Designing a nanobody against a Dam-replacing protein HTH domain-containing protein

Target, the Dam-replacing protein HTH domain-containing protein from Verrucomicrobiota: MTHAEKIIISFLSKNPKAWFSKKEIARHAVRREEYEQNPRWADIPLRALVGRGIVEVDERGLYRLNPNAQIFE

Starting nanobody, numbered sequentially rather than by an antibody scheme: QVQLVESGGGLVQSGDSLRLSCTASGRSSSNDFMGWYRQAPGKRRELVADIFAGGFINYADSVKGRFTISRDNTKDTVYLQMNSLKPEDTAVYYCNAFVYDDNRDYWGKGTQVTVSS

Predicted complex (target, then binder):
């Protein structure tokens, strides 16, 4: 599991029932300076986490931690 | 600042089991991930296993089915049960904790695991 993936999981776990846009995750899961250096940093790790069933995305394009997810990799 | 203390390493024979423990102490912040990395001489440090506070677990392919990671969040302790040990598992095993609020990883000093043939 990559460092970026750990950041996203940790961020979403603070509000496990809330839904966040990709931009909200990218802007708020790291410090402003880190976001500004790479504003699209969450794109690849979010896709990976959704593909593994750890994060779910709804029809609005919003993300949350999958409440039924288990990681065995 | 988080301090990690490992225990349980040693010298064993091929096929034996060992159980490693690592306890986090220091500030009372949540350790979001805890886990184990290992480094053999002349090799890069590699992930062995990690576990999220919410129960997500990740293993390296080389240890799947032989090693089991578990976590006691009330004691800030992570365990690694290592079964069916092989000489290839010989390494220094480092405890790791990722703390989201600090945006950093913390590392133990490591414990030697040596598996003789």
């Amino acid at each position: 599991m990559t460092h970026a993936e750990k950041i996203i999981i940790s961020f979403l776990s603070k509000n496990p029932k809330a839904w966040f846009s990709k931009k909200e995750i990218a802007r708020h899961a790291v410090r402003r300076e880190e976001y500004e250096q790479n504003p699209r940093w969450a794109d690849i790790p979010l896709r990976a986490l959704v593909g593994r069933g750890i994060v779910e995305v709804d029809e609005r394009g919003l993300y949350r931690l999958n409440p039924n997810a288990q990681i065995f990799e | 600042q988080v301090q990690l203390v490992e225990s349980g390493g040693g010298l064993v024979q091929s096929g034996d089991s060992l159980r490693l423990s690592c306890t986090a102490s220091g500030r009372s912040s949540s350790n979001d991930f805890m886990g184990w990395y290992r480094q053999a001489p002349g090799k890069r440090r590699e992930l062995v296993a990690d576990i999220f506070a919410g129960g997500f677990i990740n293993y390296a392919d080389s240890v799947k089915g032989r090693f089991t990671i578990s976590r006691d969040n009330t004691k800030d302790t992570v365990y690694l049960q290592m079964n069916s040990l092989k000489p290839e598992d010989t390494a220094v095993y480092y405890c790791n904790a990722f703390v989201y609020d600090d945006n950093r990883d913390y590392w133990g000093k490591g414990t030697q695991v040596t598996v003789s043939s």

All structures and binding outcomes here are computed, not measured.

1. Problem: The starting nanobody has no reliable placement on the target, so its CDR3 residue N103 has no assignable contacts. Is it true that N103Q would leave predicted binding unaffected? Solution: No, predicted binding rises sharply, and the mutation is kept. The binder now docks convincingly, with Q103 hydrogen bonding to the backbone of target A29. The longer side chain may reach this helix more easily.

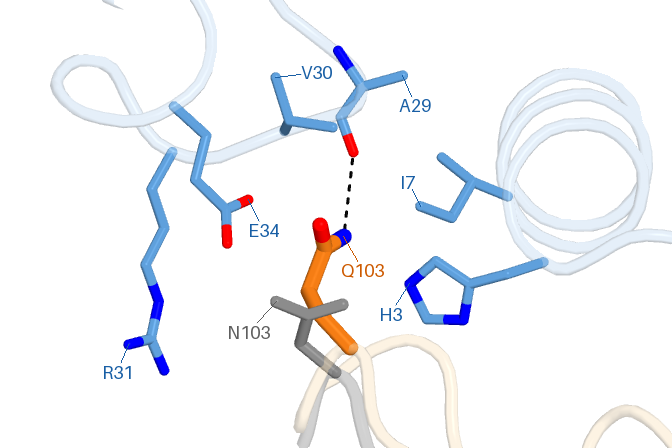
N103Q near target H3, I7, A29 and V30, with the old side chain gray, the new one orange and target residues blue. In every panel, a dashed line is a polar contact in that particular model; the text follows the consensus of the predictions, so the two can differ.

2. Problem: Binder F56, in CDR2, rests against target M1, I54 and I71, and binder F98, in CDR3, against target H3, K6 and I7. Assume F56L+F98S is introduced. Is binding predicted to drop? Solution: Yes, it is predicted to drop steeply, and neither mutation is kept. The variant has no dependable binding position. Removing both aromatic rings probably costs too much nonpolar contact, though this variant alone cannot apportion the loss.

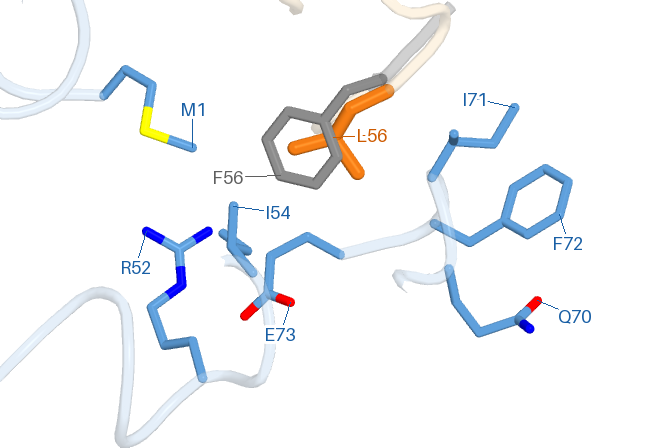
F56L, overlaid on the earlier design's pose, near target M1, I54 and I71.

3. Problem: Binder F56 still contacts target M1, I54 and I71. Does F56L alone represent a predicted improvement in binding? Solution: Yes, an improvement is predicted, making this the best design so far. Leucine keeps target M1 and I54 and gives up I71, so a smaller hydrophobic side chain may fit this patch better. The result also points to F98S as the likely source of the loss in variant 2.

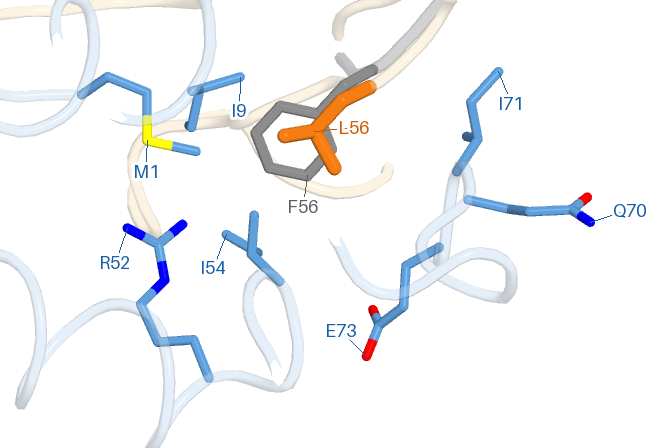
F56L beside target M1, I9, I54 and I71.

4. Problem: In CDR2, binder F52 lies against target I9 and S13, while binder N58 hydrogen bonds to target R52. What is the expected binding outcome of F52Q+N58V? Solution: Improved binding is expected, and both mutations carry forward. Q52 retains target I9 and hydrogen bonds to S13, while V58 nestles against target M1 and F72. Binder I57 gains backbone hydrogen bonds with target Q70 and F72, and binder Y37 bonds to the target M1 backbone. Binder D32 loses its salt bridge to target K14, and binder L56 leaves target M1 and I54. Better matching of polar and nonpolar partners may explain the gain, but neither mutation can be credited alone.

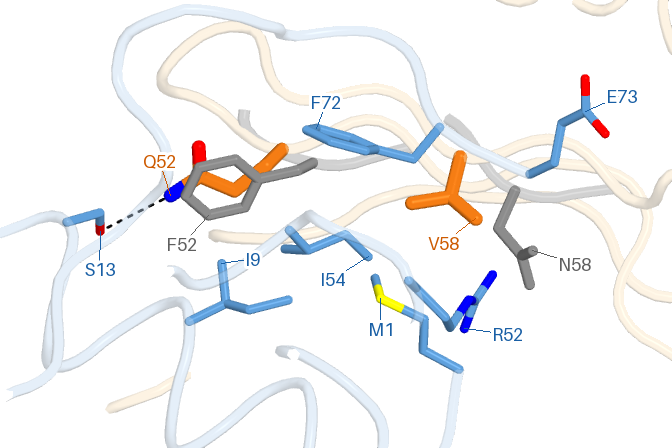
F52Q+N58V among target M1, I9, S13, R52 and F72.

5. Problem: Neither binder N31, in CDR1, nor binder V99, in CDR3, touches the target consistently. Which direction does predicted binding move with N31S+V99Y? Solution: Upward, and this becomes the best design so far. The new residues make no lasting target contact either. Elsewhere, binder D32 regains its salt bridge to target K14, and binder L56 settles against target I9 and I54. Direct contacts do not explain the gain, which may come through loop shape.

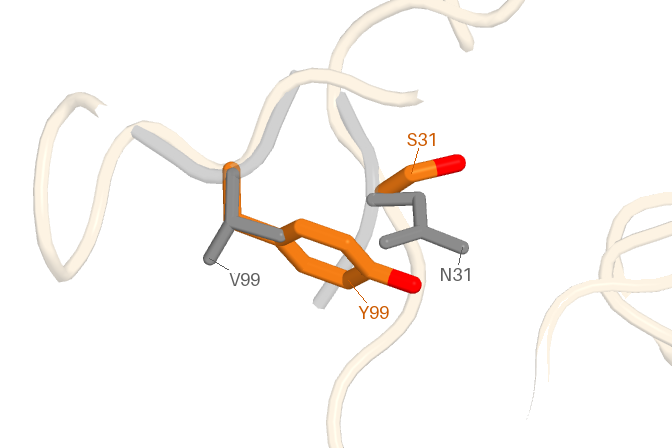
N31S+V99Y, with no target residue close enough to draw.

6. Problem: Binder D32, in CDR1, touches target S10 and forms a salt bridge with K14. If D32T were made, would you predict a stronger or weaker binder? Solution: Much weaker in the prediction, so D32 stays. Threonine has no stable target contact. Binder Q52 loses target I9 and binder Y100 loses target I7 and F11, although binder D50 gains a salt bridge to target K6. The negative charge at position 32 probably helps anchor the loop to this lysine-bearing helix.

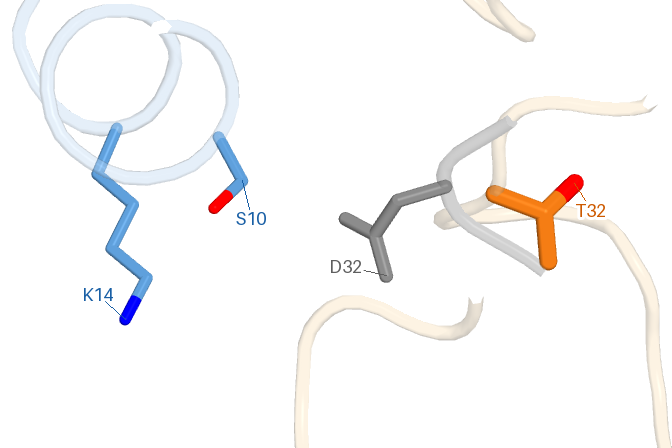
D32T beside target S10 and K14.

7. Problem: The ring of binder F33, in CDR1, sits against target M1, K6 and I9. Is it true that F33Y would leave predicted binding unaffected? Solution: No, predicted binding falls sharply, and the mutation is discarded. Tyrosine touches the same residues, but binder Y37 loses its hydrogen bonds to target M1 and K6, and binder L56 loses target I54. The added hydroxyl may fit poorly in this snug site and displace nearby contacts.

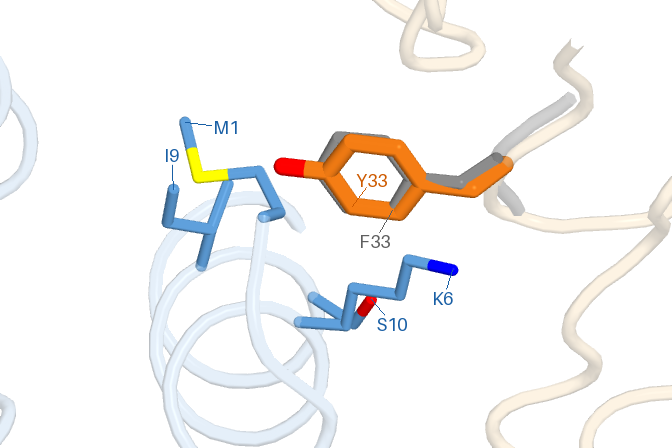
F33Y among target M1, K6, I9 and S10.

8. Problem: Binder F33 contacts target M1, K6 and I9, and binder F98 contacts target H3, K6 and I7. Assume F33Y+F98W is introduced. Is binding predicted to drop? Solution: Yes, a large drop is predicted, and both phenylalanines stay. W98 keeps the same partners, while Y33 loses target I9. Binder Y37 again loses its hydrogen bonds, and binder D50 trades its bond to the target M1 backbone for a salt bridge with K6. F33Y alone is already costly, so tryptophan evidently offers no rescue, but its own effect is unclear.

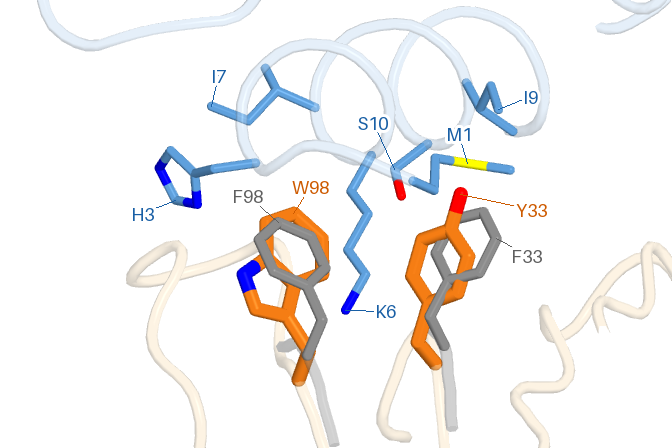
F33Y+F98W near target M1, H3, K6, I7 and I9.

9. Problem: Binder Q103 touches target I7 and V30, hydrogen bonds to the A29 backbone, and bonds through its own backbone to target H3. Binder F33 meets target M1, K6 and I9. Does F33Y+Q103F represent a predicted improvement in binding? Solution: No, a large regression is predicted, and the pair is dropped. The binder can no longer be placed with confidence. F33Y probably contributes, and a rigid ring at 103 may add strain, though that is not isolated.

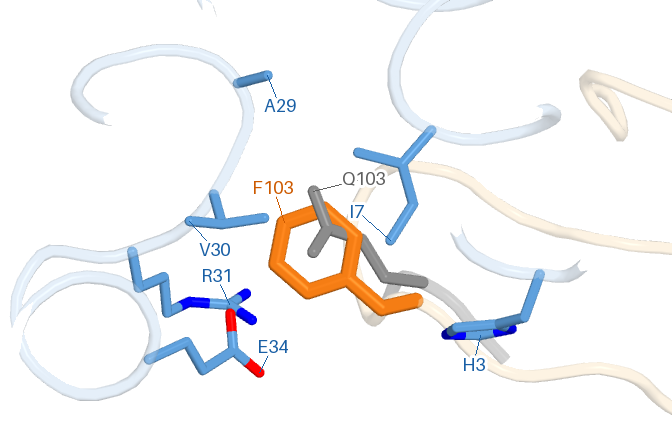
Q103F near target H3, I7, A29 and V30.

10. Problem: Binder Q103 engages target H3, I7, A29 and V30. What is the expected binding outcome of Q103K? Solution: Binding is expected to be about unchanged, so Q103 stays. Lysine keeps the backbone bond to target H3 and the contact with I7, but not A29 or V30. Binder L56 also loses target I9 and I54. The A29 hydrogen bond thus appears dispensable when another long side chain fills this position.

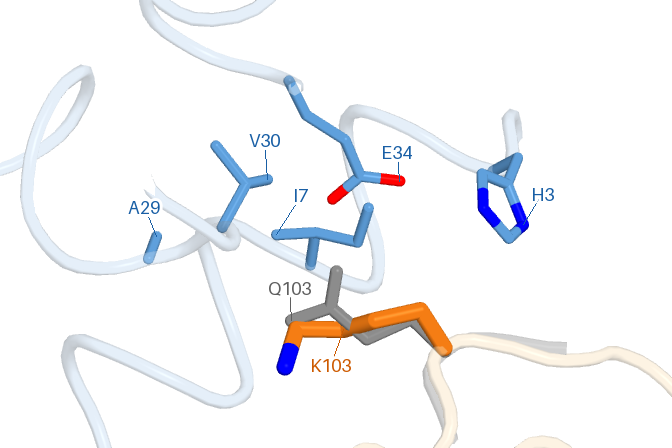
Q103K beside target H3, I7, A29, V30 and E34.

11. Problem: Binder F33 fits against target M1, K6 and I9. Which direction does predicted binding move with F33P? Solution: Steeply downward, and F33 is retained. Proline only grazes target S10. Binder Q52 and A53 pick up target M1 and S10, respectively, but binder D32, D50 and Q52 lose their polar links to target K14, M1 and S13. Proline probably leaves the ring's space empty and may also distort CDR1.

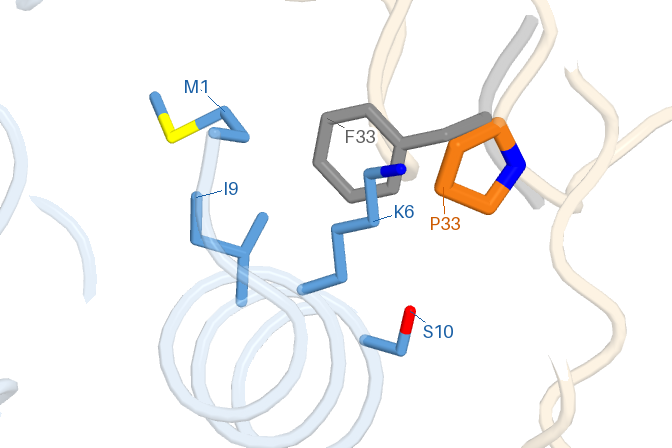
F33P near target M1, K6, I9 and S10.

12. Problem: Binder L56 contacts target I9, I54 and F72. Binder I57 touches target I71 and pairs its backbone with Q70 and F72. If L56F+I57F were made, would you predict a stronger or weaker binder? Solution: A far weaker one is predicted, and neither mutation is kept. F56 meets target I9 and I54, and F57 meets target I71 and F72, but binder positions 57 and 59 lose their backbone bonds to this loop. The bulkier rings may hold the main chains apart.

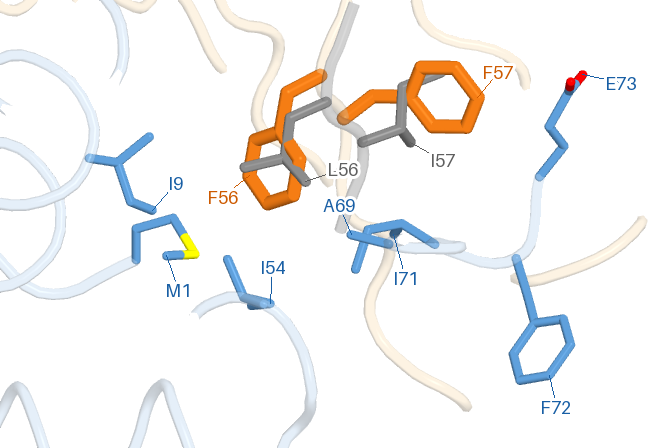
L56F+I57F among target I9, I54, I71 and F72.

13. Problem: Binder V58 rests on target M1 and F72, and binder Q103 engages target H3, I7, A29 and V30. Is it true that V58N+Q103N would leave predicted binding unaffected? Solution: No, predicted binding drops greatly, and both reversions are discarded. N58 keeps only target M1, and N103 only target H3 and I7. Binder Y37 and I57 lose hydrogen bonds to target M1 and Q70, respectively. Shortening residue 103 probably hurts, consistent with variant 1, and polarity at 58 may add to the cost.

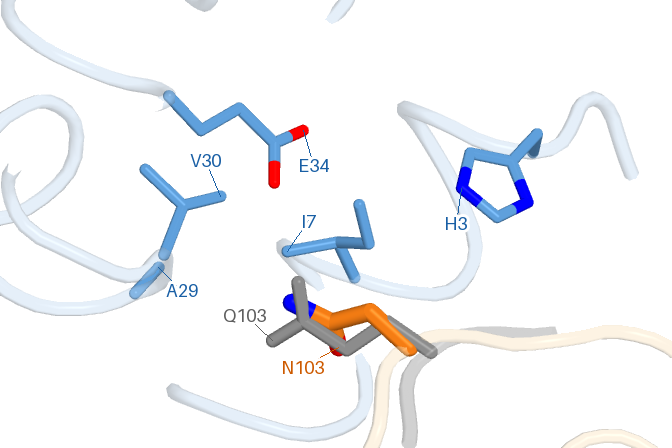
Q103N near target H3, I7, A29 and V30.

14. Problem: Binder D50, in CDR2, hydrogen bonds to the target M1 backbone, while binder F98 lies on target H3, K6 and I7. Assume D50P+F98H is introduced. Is binding predicted to drop? Solution: Yes, it is predicted to drop heavily, and the pair is rejected. No trustworthy docked arrangement emerges. Proline cannot supply the side-chain hydrogen bond, and histidine is more polar than phenylalanine, so either or both could be responsible.

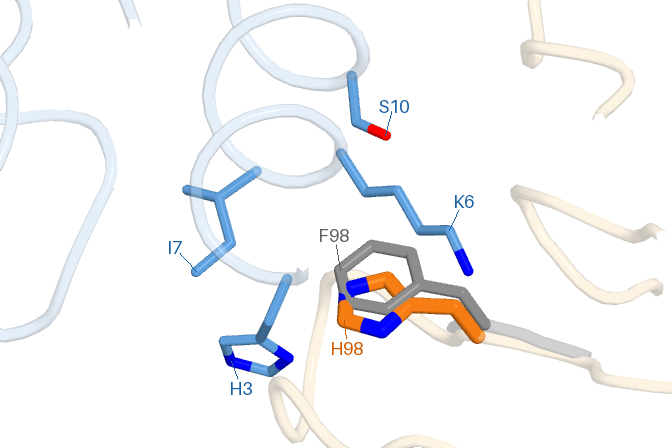
F98H, overlaid on the earlier design's pose, near target H3, K6, I7 and S10.

15. Problem: Binder V58 touches target M1 and F72. Does V58I represent a predicted improvement in binding? Solution: No, predicted binding is about level, so valine stays. Isoleucine keeps both partners and also reaches target E73, while binder Q52 loses target I9. The site seems to accept either branched hydrophobic side chain.

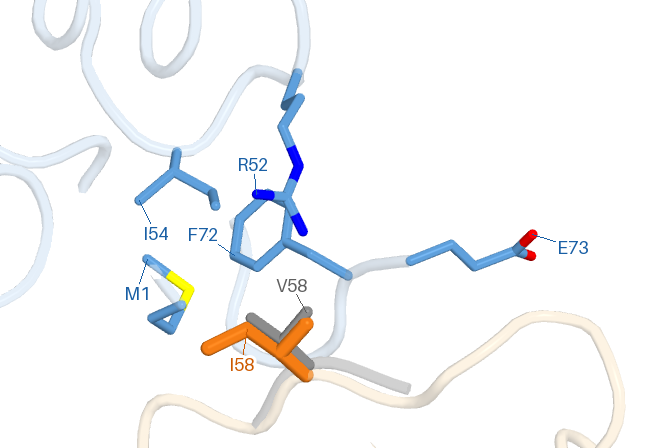
V58I beside target M1, F72 and E73.

16. Problem: Binder S31 has no persistent target partner, while binder L56 meets target I9, I54 and F72. What is the expected binding outcome of S31N+L56F? Solution: Greatly diminished binding is expected, and the best design so far stands. N31 remains unengaged, F56 contacts target I54 and A69, and binder I57 loses its backbone bonds to target Q70 and F72. Variants 3 and 12 suggest that the ring at 56 is the likelier cause, although S31N may contribute.

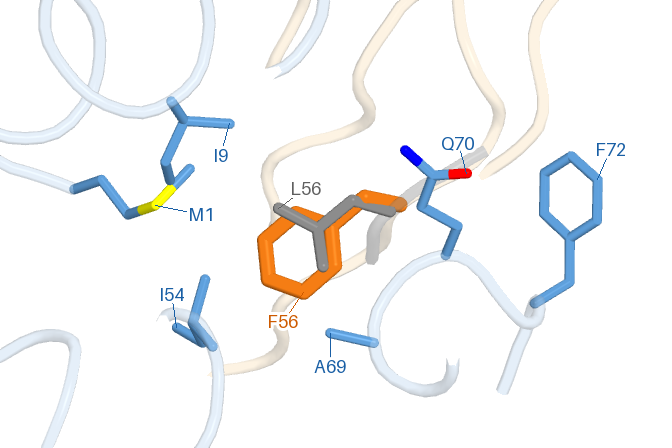
L56F near target I9, I54, A69, Q70 and F72.

17. Problem: Binder Q103 touches target I7 and V30 and hydrogen bonds with H3 and A29. If Q103L were made, would you predict a stronger or weaker binder? Solution: Neither; predicted binding is comparable, and Q103 remains. Leucine preserves the contacts with target H3, I7 and V30 without bonding to A29. Binder G54 gains a backbone bond to target Q70, while binder Q52 and L56 lose some packing. Reach again seems to matter more at 103 than a side-chain hydrogen bond.

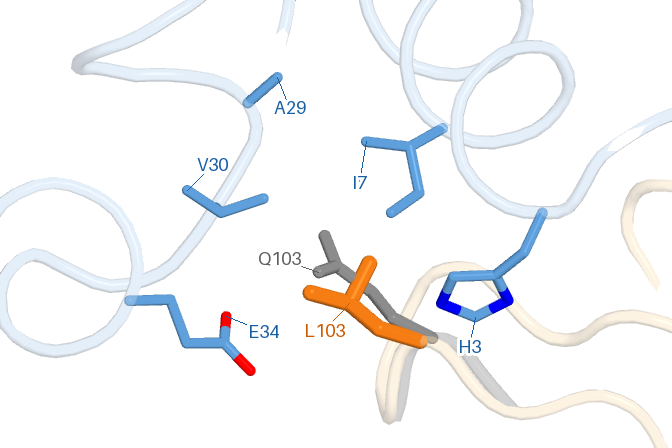
Q103L beside target H3, I7, A29 and V30.

The best design overall is variant 5, which carries N31S+F52Q+F56L+N58V+V99Y+N103Q and is predicted to bind far better than the start, with a confidently modelled interface.

Final nanobody: QVQLVESGGGLVQSGDSLRLSCTASGRSSSSDFMGWYRQAPGKRRELVADIQAGGLIVYADSVKGRFTISRDNTKDTVYLQMNSLKPEDTAVYYCNAFYYDDQRDYWGKGTQVTVSS

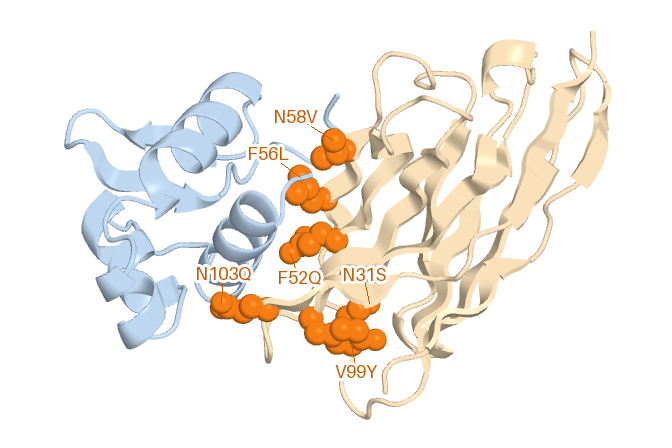
The final complex, with the target pale blue, the binder pale orange and side chains that differ from the start as orange spheres.

Along the target's N-terminus and first helix, the predictions favor aromatic packing supported by polar contacts. Binder F33 covers target M1, K6 and I9, binder F98 covers target H3, K6 and I7, and binder Y100 covers target I7, S10, F11 and K14. Acidic binder residues D32 and D105 pair with target K14 and K6, respectively, while binder Y37, D50, Q52 and N96 supply hydrogen bonds. At binder position 103, glutamine, lysine and leucine fare similarly, and asparagine much worse.

At the target's C-terminal loop, the predictions favor backbone pairing through binder I57 and Y59, alongside moderately sized aliphatic side chains: leucine at 56 and valine or isoleucine at 58. They also favor keeping binder S31 and Y99 as a pair, although neither steadily touches the target. They argue against tyrosine or proline at 33, threonine at 32 and phenylalanine at 56. Phenylalanine at 57, asparagine at 58, proline at 50, phenylalanine at 103 and replacements of F98 also call for caution, though each appears only in combination with another mutation.